# Design review: a minibinder against a DUF3558 domain-containing protein

The residue that stands out at this site is an arginine, one of several the target exposes here. The target is a DUF3558 domain-containing protein from Nocardioides, and the binder is a 68-residue minibinder. Nothing here was measured in a laboratory: the structures are computed, and each effect is called from a structure prediction model's own confidence in the interface.

Target sequence: MATRVAALALLLALGAAGCSGDSSSSGSAPSDAPATTDADCAARIPDDVLTTLGWSAPQPAEATVRGCHRESEQGYVEVRDRRGYDRLCATLDRTGYVGPGTPVDWLPGQTACAVEPTGDVGQTRVVVRGHDGAAVQITVAVLTATAPDQVRAAVALLVGSGA

Starting binder sequence: RRFRMARYYRRFIRRLLRKFGIDEEEFFSYLRRKFRESGGSSAEIRFPKNGLTIAYDPKDDDIRYRAA

This is the structural model for those sequences.
Amino acid sequence: MATRVAALALLLALGAAGCSGDSSSSGSAPSDAPATTDADCAARIPDDVLTTLGWSAPQPAEATVRGCHRESEQGYVEVRDRRGYDRLCATLDRTGYVGPGTPVDWLPGQTACAVEPTGDVGQTRVVVRGHDGAAVQITVAVLTATAPDQVRAAVALLVGSGA
Amino acid sequence: RRFRMARYYRRFIRRLLRKFGIDEEEFFSYLRRKFRESGGSSAEIRFPKNGLTIAYDPKDDDIRYRAA
Repeated sequence: MATRVAALALLLALGAAGCSGDSSSSGSAPSDAPATTDADCAARIPDDVLTTLGWSAPQPAEATVRGCHRESEQGYVEVRDRRGYDRLCATLDRTGYVGPGTPVDWLPGQTACAVEPTGDVGQTRVVVRGHDGAAVQITVAVLTATAPDQVRAAVALLVGSGA
Repeated sequence: RRFRMARYYRRFIRRLLRKFGIDEEEFFSYLRRKFRESGGSSAEIRFPKNGLTIAYDPKDDDIRYRAA
């Protein structure tokens, strides 16, 4: 019995050697980087945005693989950090085809382009130019008839809160 | 080539389909077929009788829609 215990201790040494993987990939281990949190997204998409849209009982903001997302029965808002404003603007309308967004004049002090629905139900997408190749992509998707001016006002708040 | 859509988008799509009177099983079955035909790239589905067009890009997990 005692002799077998010593042999088992050697097998445990193998377990220690299993650390040879040395998380050398630890170089820039992405999971350790400051990731966007649900709290960050609550700040990026504050209640005032949803109130401006006339939405009720919104879900809490959440961090997703597509950035910050906030949803209610009436639709959702999404804010995503991107790169490459010119490319994003040129390909903004992706409903089975590619086409440019239209430069906007309702976001003072910003270089931005948008695709807006032709009616009062649909999806608005806006790309705002940032610094050093950064860009912010905003999506407001509505299921309930929502005045274009309400959507534009909501986008302006989103730009102000996270710009 | 497997079709996968984020859970939060599935909730939104179900509400969108309900609003436009489109059967959920029919939509997802058709979307999976279009996705296979495209080789796993984007797919666009038009429902002219219902006034809705939906596009899905699995590369970006991106949903776009346009109501008539």

The arginine is target Arg66. Around it lie Arg80, Arg82, Arg94 and Arg125, so much of the surface is positively charged. Glu71 and Glu78 supply negative charge, while Val121, Ala141, Val142 and Leu143 offer nonpolar surface. The binder meets this site mainly with its first helix and its third strand. Each trial below is compared with the incumbent, the best design so far.

## Trial 1: D62L

If D62L is applied to the binder, binding is predicted to go down, plainly though not drastically. The incumbent stays. Asp62 sits on the binder's third strand, where it forms salt bridges with target Arg66 and Arg125. Leu62 only packs against Arg125. Binder Tyr9 gains packing on target Glu78, but that does not rescue the score. The likely reason is charge: leucine cannot pair with arginine.

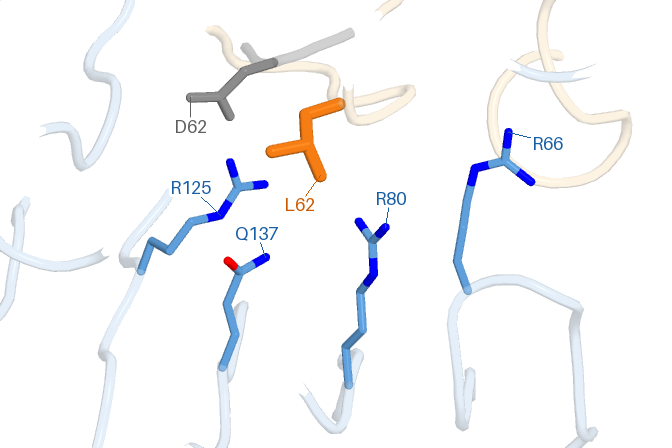
Close-up of D62L with target residues Arg66, Arg80, Arg125 and Gln137; the old side chain is gray, the new one orange and the target's residues blue. Throughout, dashed lines are the polar contacts of just the one model drawn; the discussion ignores those that don't recur across predictions.

## Trial 2: D60Y

Model output for D60Y: impaired binding to the target, by a large margin. The change is dropped. Asp60 is in the loop before the third strand. Its side chain forms a salt bridge with target Arg82, and its backbone hydrogen-bonds to Arg66. With Tyr60 the model does not settle on a trustworthy placement, so no new contacts can be read. Swapping a small acid for a bulky, neutral ring probably costs the pairing with Arg82.

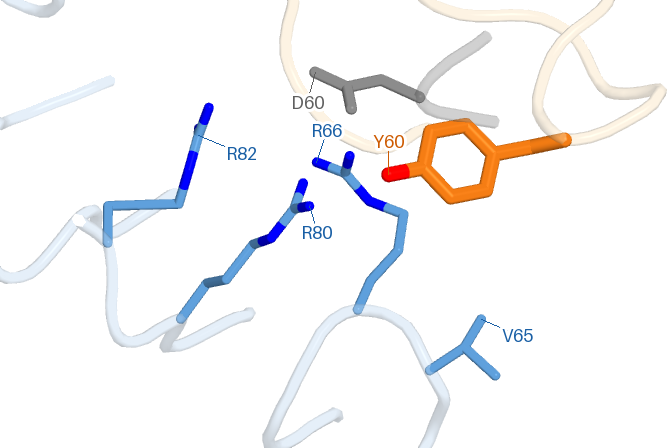
Close-up of D60Y, laid onto the earlier design's pose, with target residues Val65, Arg66, Arg80 and Arg82.

## Trial 3: R64Q

Judged against the incumbent, the R64Q variant's predicted hold on the target is firmer, by a plain margin, and it becomes the new incumbent. Arg64, on the third strand, packs against target Arg94 and Thr95 but lies close to Arg125, which carries the same charge. The Gln64 side chain hydrogen-bonds to the backbone of Leu92 and Arg94, and packs on Asp93, Arg94, Gln123 and Arg125. The pose shifts too, and binder Tyr9 now packs on Glu78. Losing a positive charge beside arginines is a plausible cause of the gain.

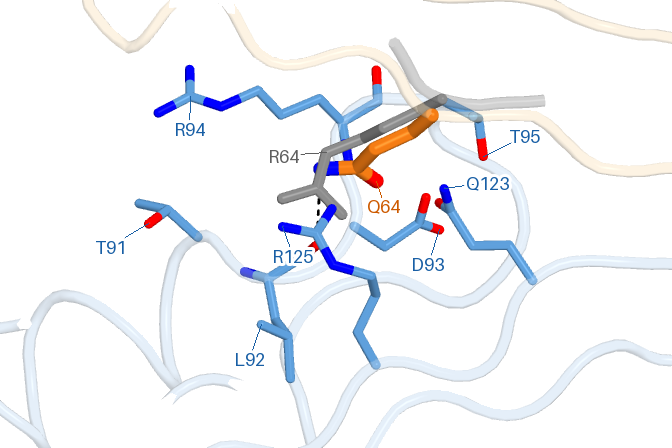
Close-up of R64Q with target residues Leu92, Asp93, Arg94, Thr95, Gln123 and Arg125.

## Trial 4: I63L

Taken on its own, I63L appears to disfavor binding strongly, according to the model. The incumbent is kept. Residue 63 is on the third strand, and Ile63 hydrogen-bonds to target Gln123 through its backbone. For Leu63 the model offers no reliable placement. The two side chains are alike in size and greasiness, and the contacts do not explain so large a predicted drop.

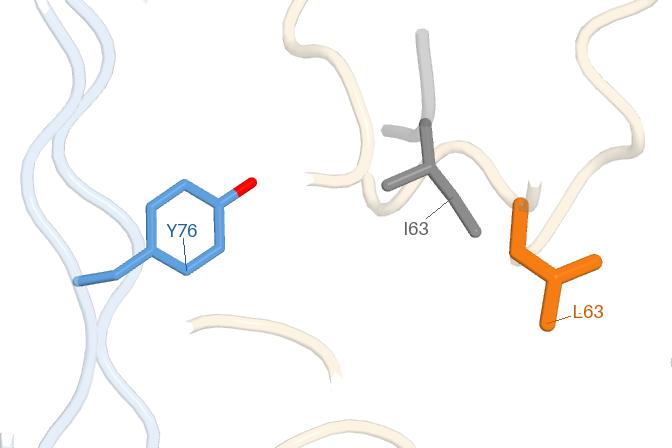
Close-up of I63L, laid onto the earlier design's pose, with target residue Tyr76.

## Trial 5: Y65R

Taken alone, the Y65R variant may well bind the target far less tightly than the incumbent, by the model's estimate. It is not carried forward. The Tyr65 side chain, on the third strand, hydrogen-bonds to the backbone of target Gly122 and Val142 and packs on Gly122, Gln123 and Ala141. Arg65 leaves the model without a dependable pose. An inference that fits is that a charged, flexible chain replaces an aromatic ring among small, uncharged neighbors.

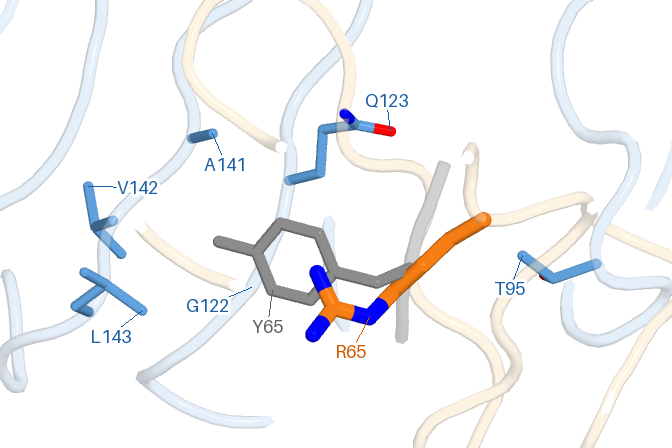
Close-up of Y65R, laid onto the earlier design's pose, with target residues Gly122, Gln123, Ala141 and Val142.

## Trial 6: A68N

If A68N is applied to the binder, binding is predicted to stay flat. The incumbent stands. Residue 68 is the binder's last, and neither Ala68 nor Asn68 keeps a steady contact with the target. Binder Asp61 loses its packing on target Arg66, with no visible effect on the score. A side chain with no lasting partner probably has little to give or lose.

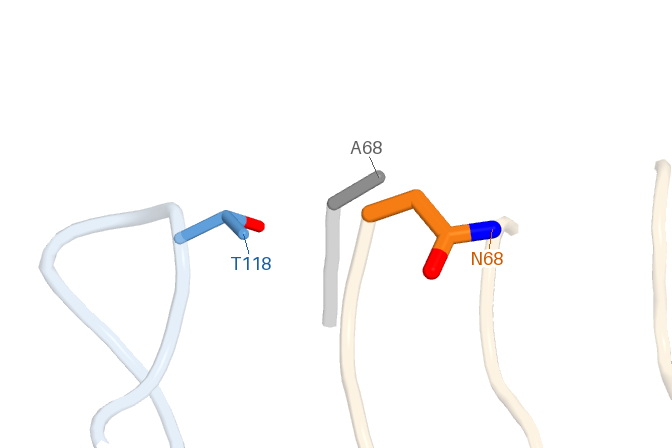
Close-up of A68N with target residue Thr118.

## Trial 7: G51A, D57T and D61N

Model output for G51A, D57T and D61N together: plainly impaired binding to the target. The incumbent remains. Gly51 and Asp57 are on the second strand, Asp61 at the start of the third. Position 51 has no steady target contact before or after. Asp57 forms a salt bridge with target Arg94, which Thr57 hardly reaches. Asp61 has a salt bridge, packing and a backbone hydrogen bond to Arg66; Asn61 keeps only the packing. The pose shifts, and binder Asp60 loses its salt bridge with Arg82. Losing negative charge near arginines may be to blame, but the trial cannot separate the three changes.

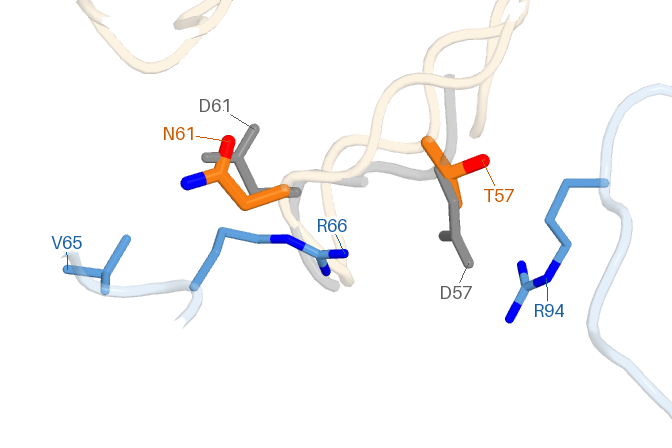
Close-up of D57T and D61N with target residues Val65, Arg66 and Arg94.

## Trial 8: Y8R

Judged against the incumbent, the Y8R variant's predicted hold on the target is plainly firmer, and it becomes the incumbent. Tyr8, on the first helix, packs on target Thr64, Arg66 and His69. Arg8 keeps Thr64 and His69 and adds a salt bridge with Glu78, despite sitting close to like-charged Arg80. The pose shifts as well. Binder Tyr9 gains a hydrogen bond to Arg80, the Arg15 side chain one to the backbone of Glu73, and the Asp61 backbone one to Arg80. Ala55 loses Thr95, and Asp61 loses its packing on Arg66. The new charge pair with Glu78 is a likely contributor.

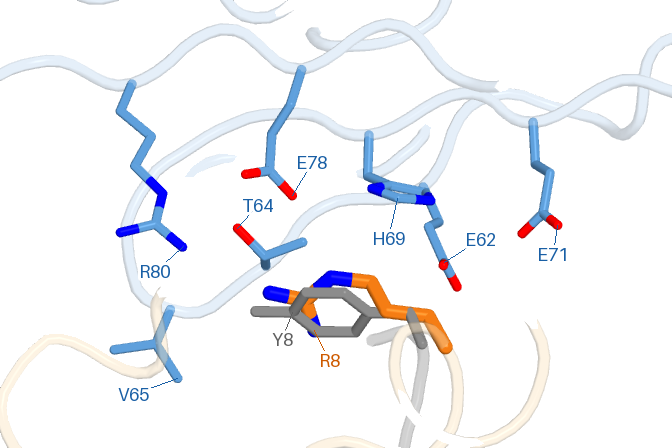
Close-up of Y8R with target residues Thr64, His69, Glu78 and Arg80.

## Trial 9: E44M

Taken on its own, E44M appears to be binding-neutral in the model. The incumbent stays. Glu44, on the binder's first strand, makes only glancing contact with target Thr95. Met44 packs on it properly, yet the score does not move. Perhaps the extra nonpolar contact is too small to matter.

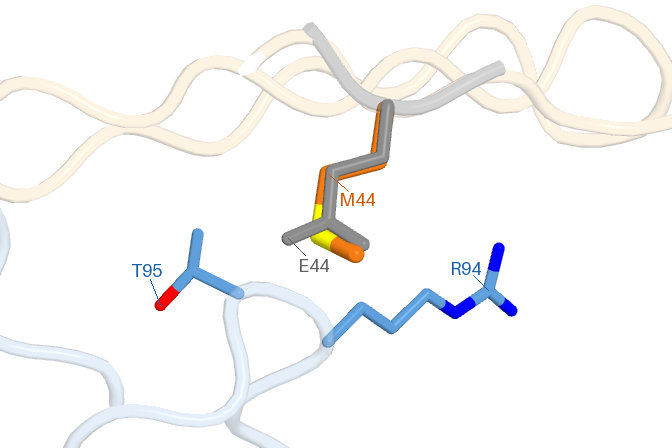
Close-up of E44M with target residues Arg94 and Thr95.

## Trial 10: E44K

Taken alone, the E44K variant may well bind the target as tightly as the incumbent, the model suggests. It is not adopted. The Lys44 side chain packs on target Thr95 and hydrogen-bonds to its backbone, where Glu44 made only slight contact. Binder Ala55 gains Thr95, and binder Arg66 gains Asp93 and Val115, while Asp62 loses its packing on Arg80. The contacts do not show why these gains leave the score level.

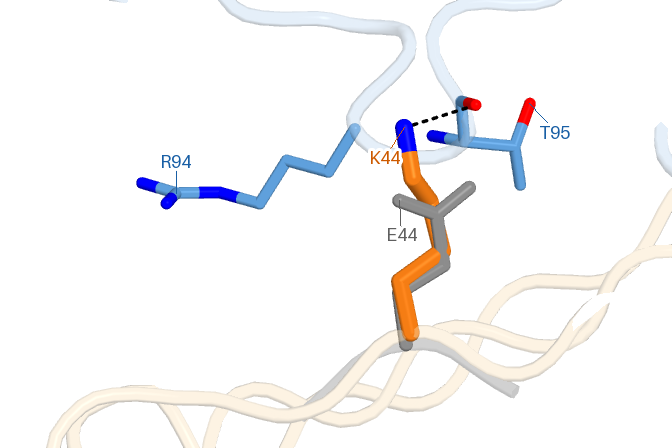
Close-up of E44K with target residues Arg94 and Thr95.

## Trial 11: E44F

If E44F is applied to the binder, binding is predicted to stay where it is. The incumbent is unchanged. Phe44 grazes target Arg94, Thr95 and Gly96 without packing firmly on any of them. Ala55 gains Thr95, and Asp62 again loses Arg80. The ring apparently finds no firm seat at this edge.

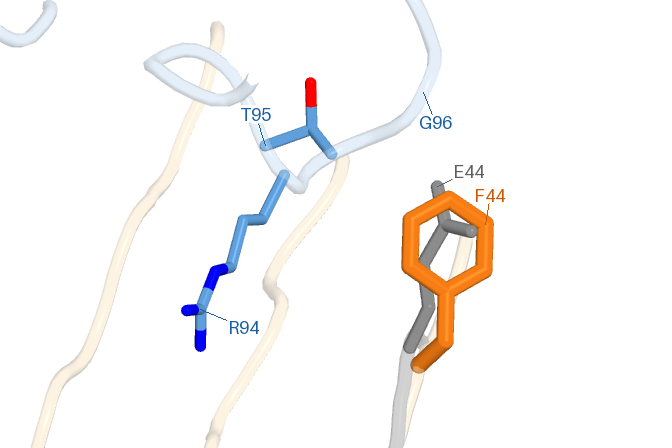
Close-up of E44F with target residues Arg94, Thr95 and Gly96.

## Trial 12: F28W, I63L and A68Q

Model output for F28W, I63L and A68Q together: improved binding to the target, by a plain margin. The triple variant becomes the incumbent. Residue 28, on the second helix, and residue 68 have no steady target contact before or after. Leu63 keeps the backbone hydrogen bond to target Gln123 and shows another to Arg125. Against that, binder Arg15 loses a hydrogen bond to the backbone of Ser72 and its packing on Glu73, and Asp62 loses Arg80. The contacts do not settle the cause, and no single change can claim the gain. I63L did badly alone in trial 4, before Y8R was in place, so its effect seems to depend on the surrounding design.

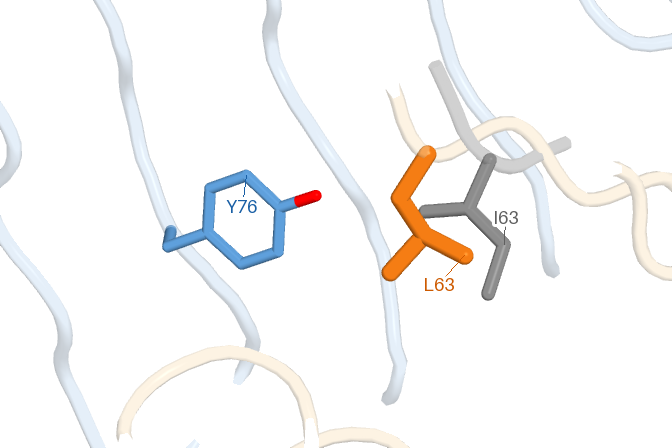
Close-up of I63L with target residue Tyr76.

## Trial 13: E44K

Judged against the new incumbent, the E44K variant's predicted hold on the target is neither firmer nor looser. The incumbent stays. Here the Glu44 side chain packs on target Thr95 and hydrogen-bonds to the backbone of Gly96; Lys44 keeps only the packing. Even reversing the charge leaves the score level, as in trial 10, so charge seems to matter little at this position.

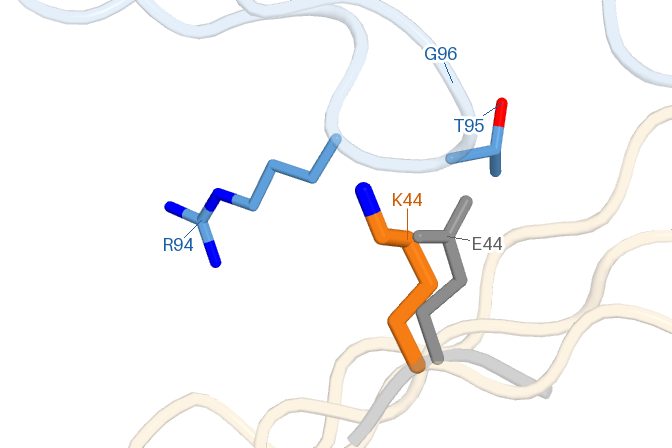
Close-up of E44K with target residues Arg94, Thr95 and Gly96.

## Trial 14: K59L

Taken on its own, K59L appears to be binding-neutral, as modelled. The incumbent holds. Residue 59 is in the loop before the third strand and reaches target Arg66 through a backbone hydrogen bond, which both Lys59 and Leu59 make. Since the backbone does the work, the side chain probably matters little.

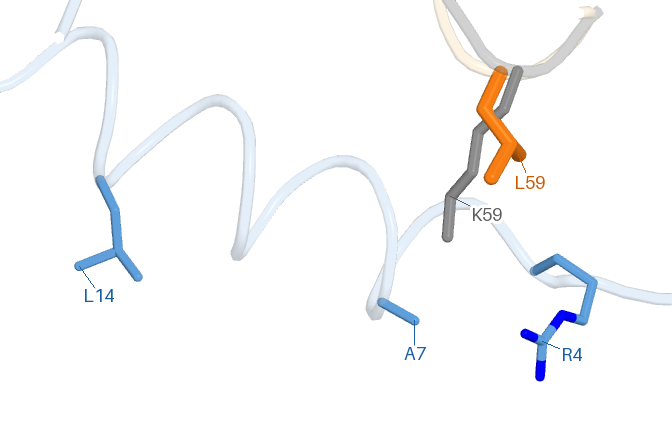
Close-up of K59L with target residues Arg4, Ala7 and Leu14.

## Trial 15: F20I

Taken alone, the F20I variant may well bind the target far less tightly than the incumbent, on the model's reckoning. The change is rejected. Phe20, on the first helix, packs on target Val121. With Ile20 the model gives no pose worth reading. Isoleucine is also nonpolar but smaller and not aromatic, so lost bulk is a reasonable guess.

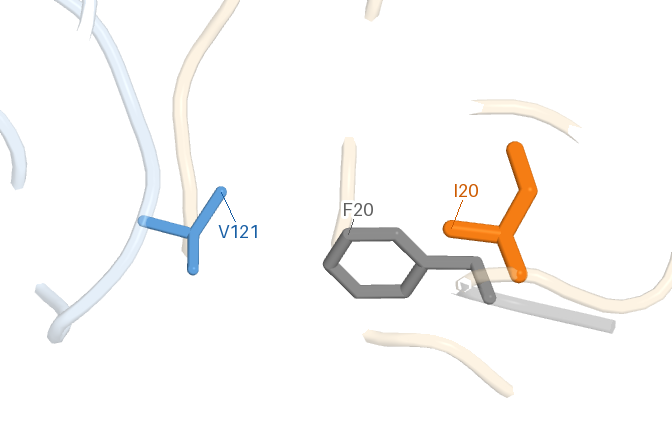
Close-up of F20I, laid onto the earlier design's pose, with target residue Val121.

## Trial 16: S29R

If S29R is applied to the binder, binding is predicted to hold level. The incumbent is kept. Residue 29 is on the second helix, and neither Ser29 nor Arg29 has a steady target contact. Added charge probably does little where it has no partner.

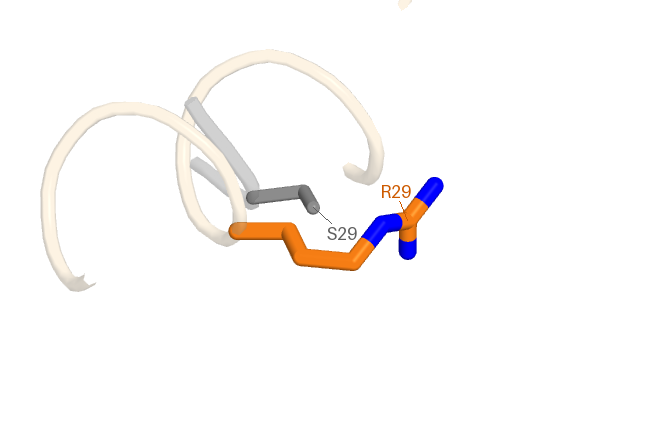
Close-up of S29R, with no target residue close enough to be drawn.

## The best design

The overall best is the variant from trial 12, which carries Y8R, F28W, I63L, R64Q and A68Q. It is predicted to bind far better than the starting design.

Best binder sequence: RRFRMARRYRRFIRRLLRKFGIDEEEFWSYLRRKFRESGGSSAEIRFPKNGLTIAYDPKDDDLQYRAQ

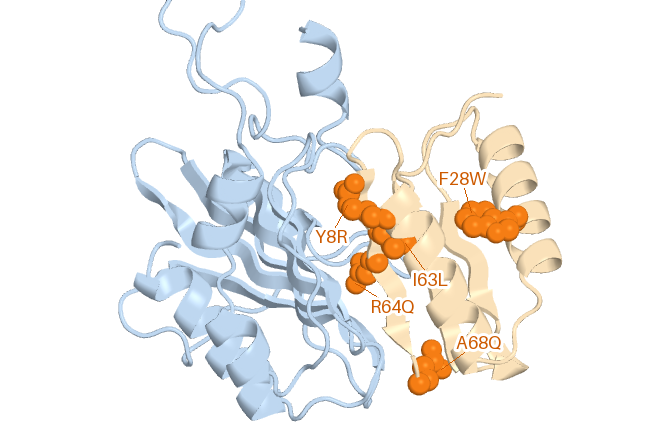
The whole complex, target pale blue and binder pale orange, with the side chains that differ from the start as orange spheres.

## What this target wants from a binder

The predictions favor acids facing the target's arginines. Asp60 and Asp62 are the best supported, since a neutral replacement at either one lowers the score. Asp57 and Asp61 look useful for the same reason, but they were changed only together, alongside Gly51.

At position 65 the predictions favor tyrosine over arginine, and at position 20 phenylalanine over isoleucine. Position 64 does better with neutral, polar glutamine than with arginine, while position 8 does better with arginine, within reach of Glu78, than with tyrosine. Positive charge therefore looks helpful beside the target's acids and risky beside its arginines.

Leucine at position 63 is acceptable in the best design, but its own contribution is unresolved. Position 44 tolerates acidic, basic, nonpolar and aromatic side chains alike, and the single changes at 29, 59 and 68 are neutral too, which leaves these positions free for other needs. The things to avoid are removing acids that face arginines and disturbing the aromatic residues at 20 and 65.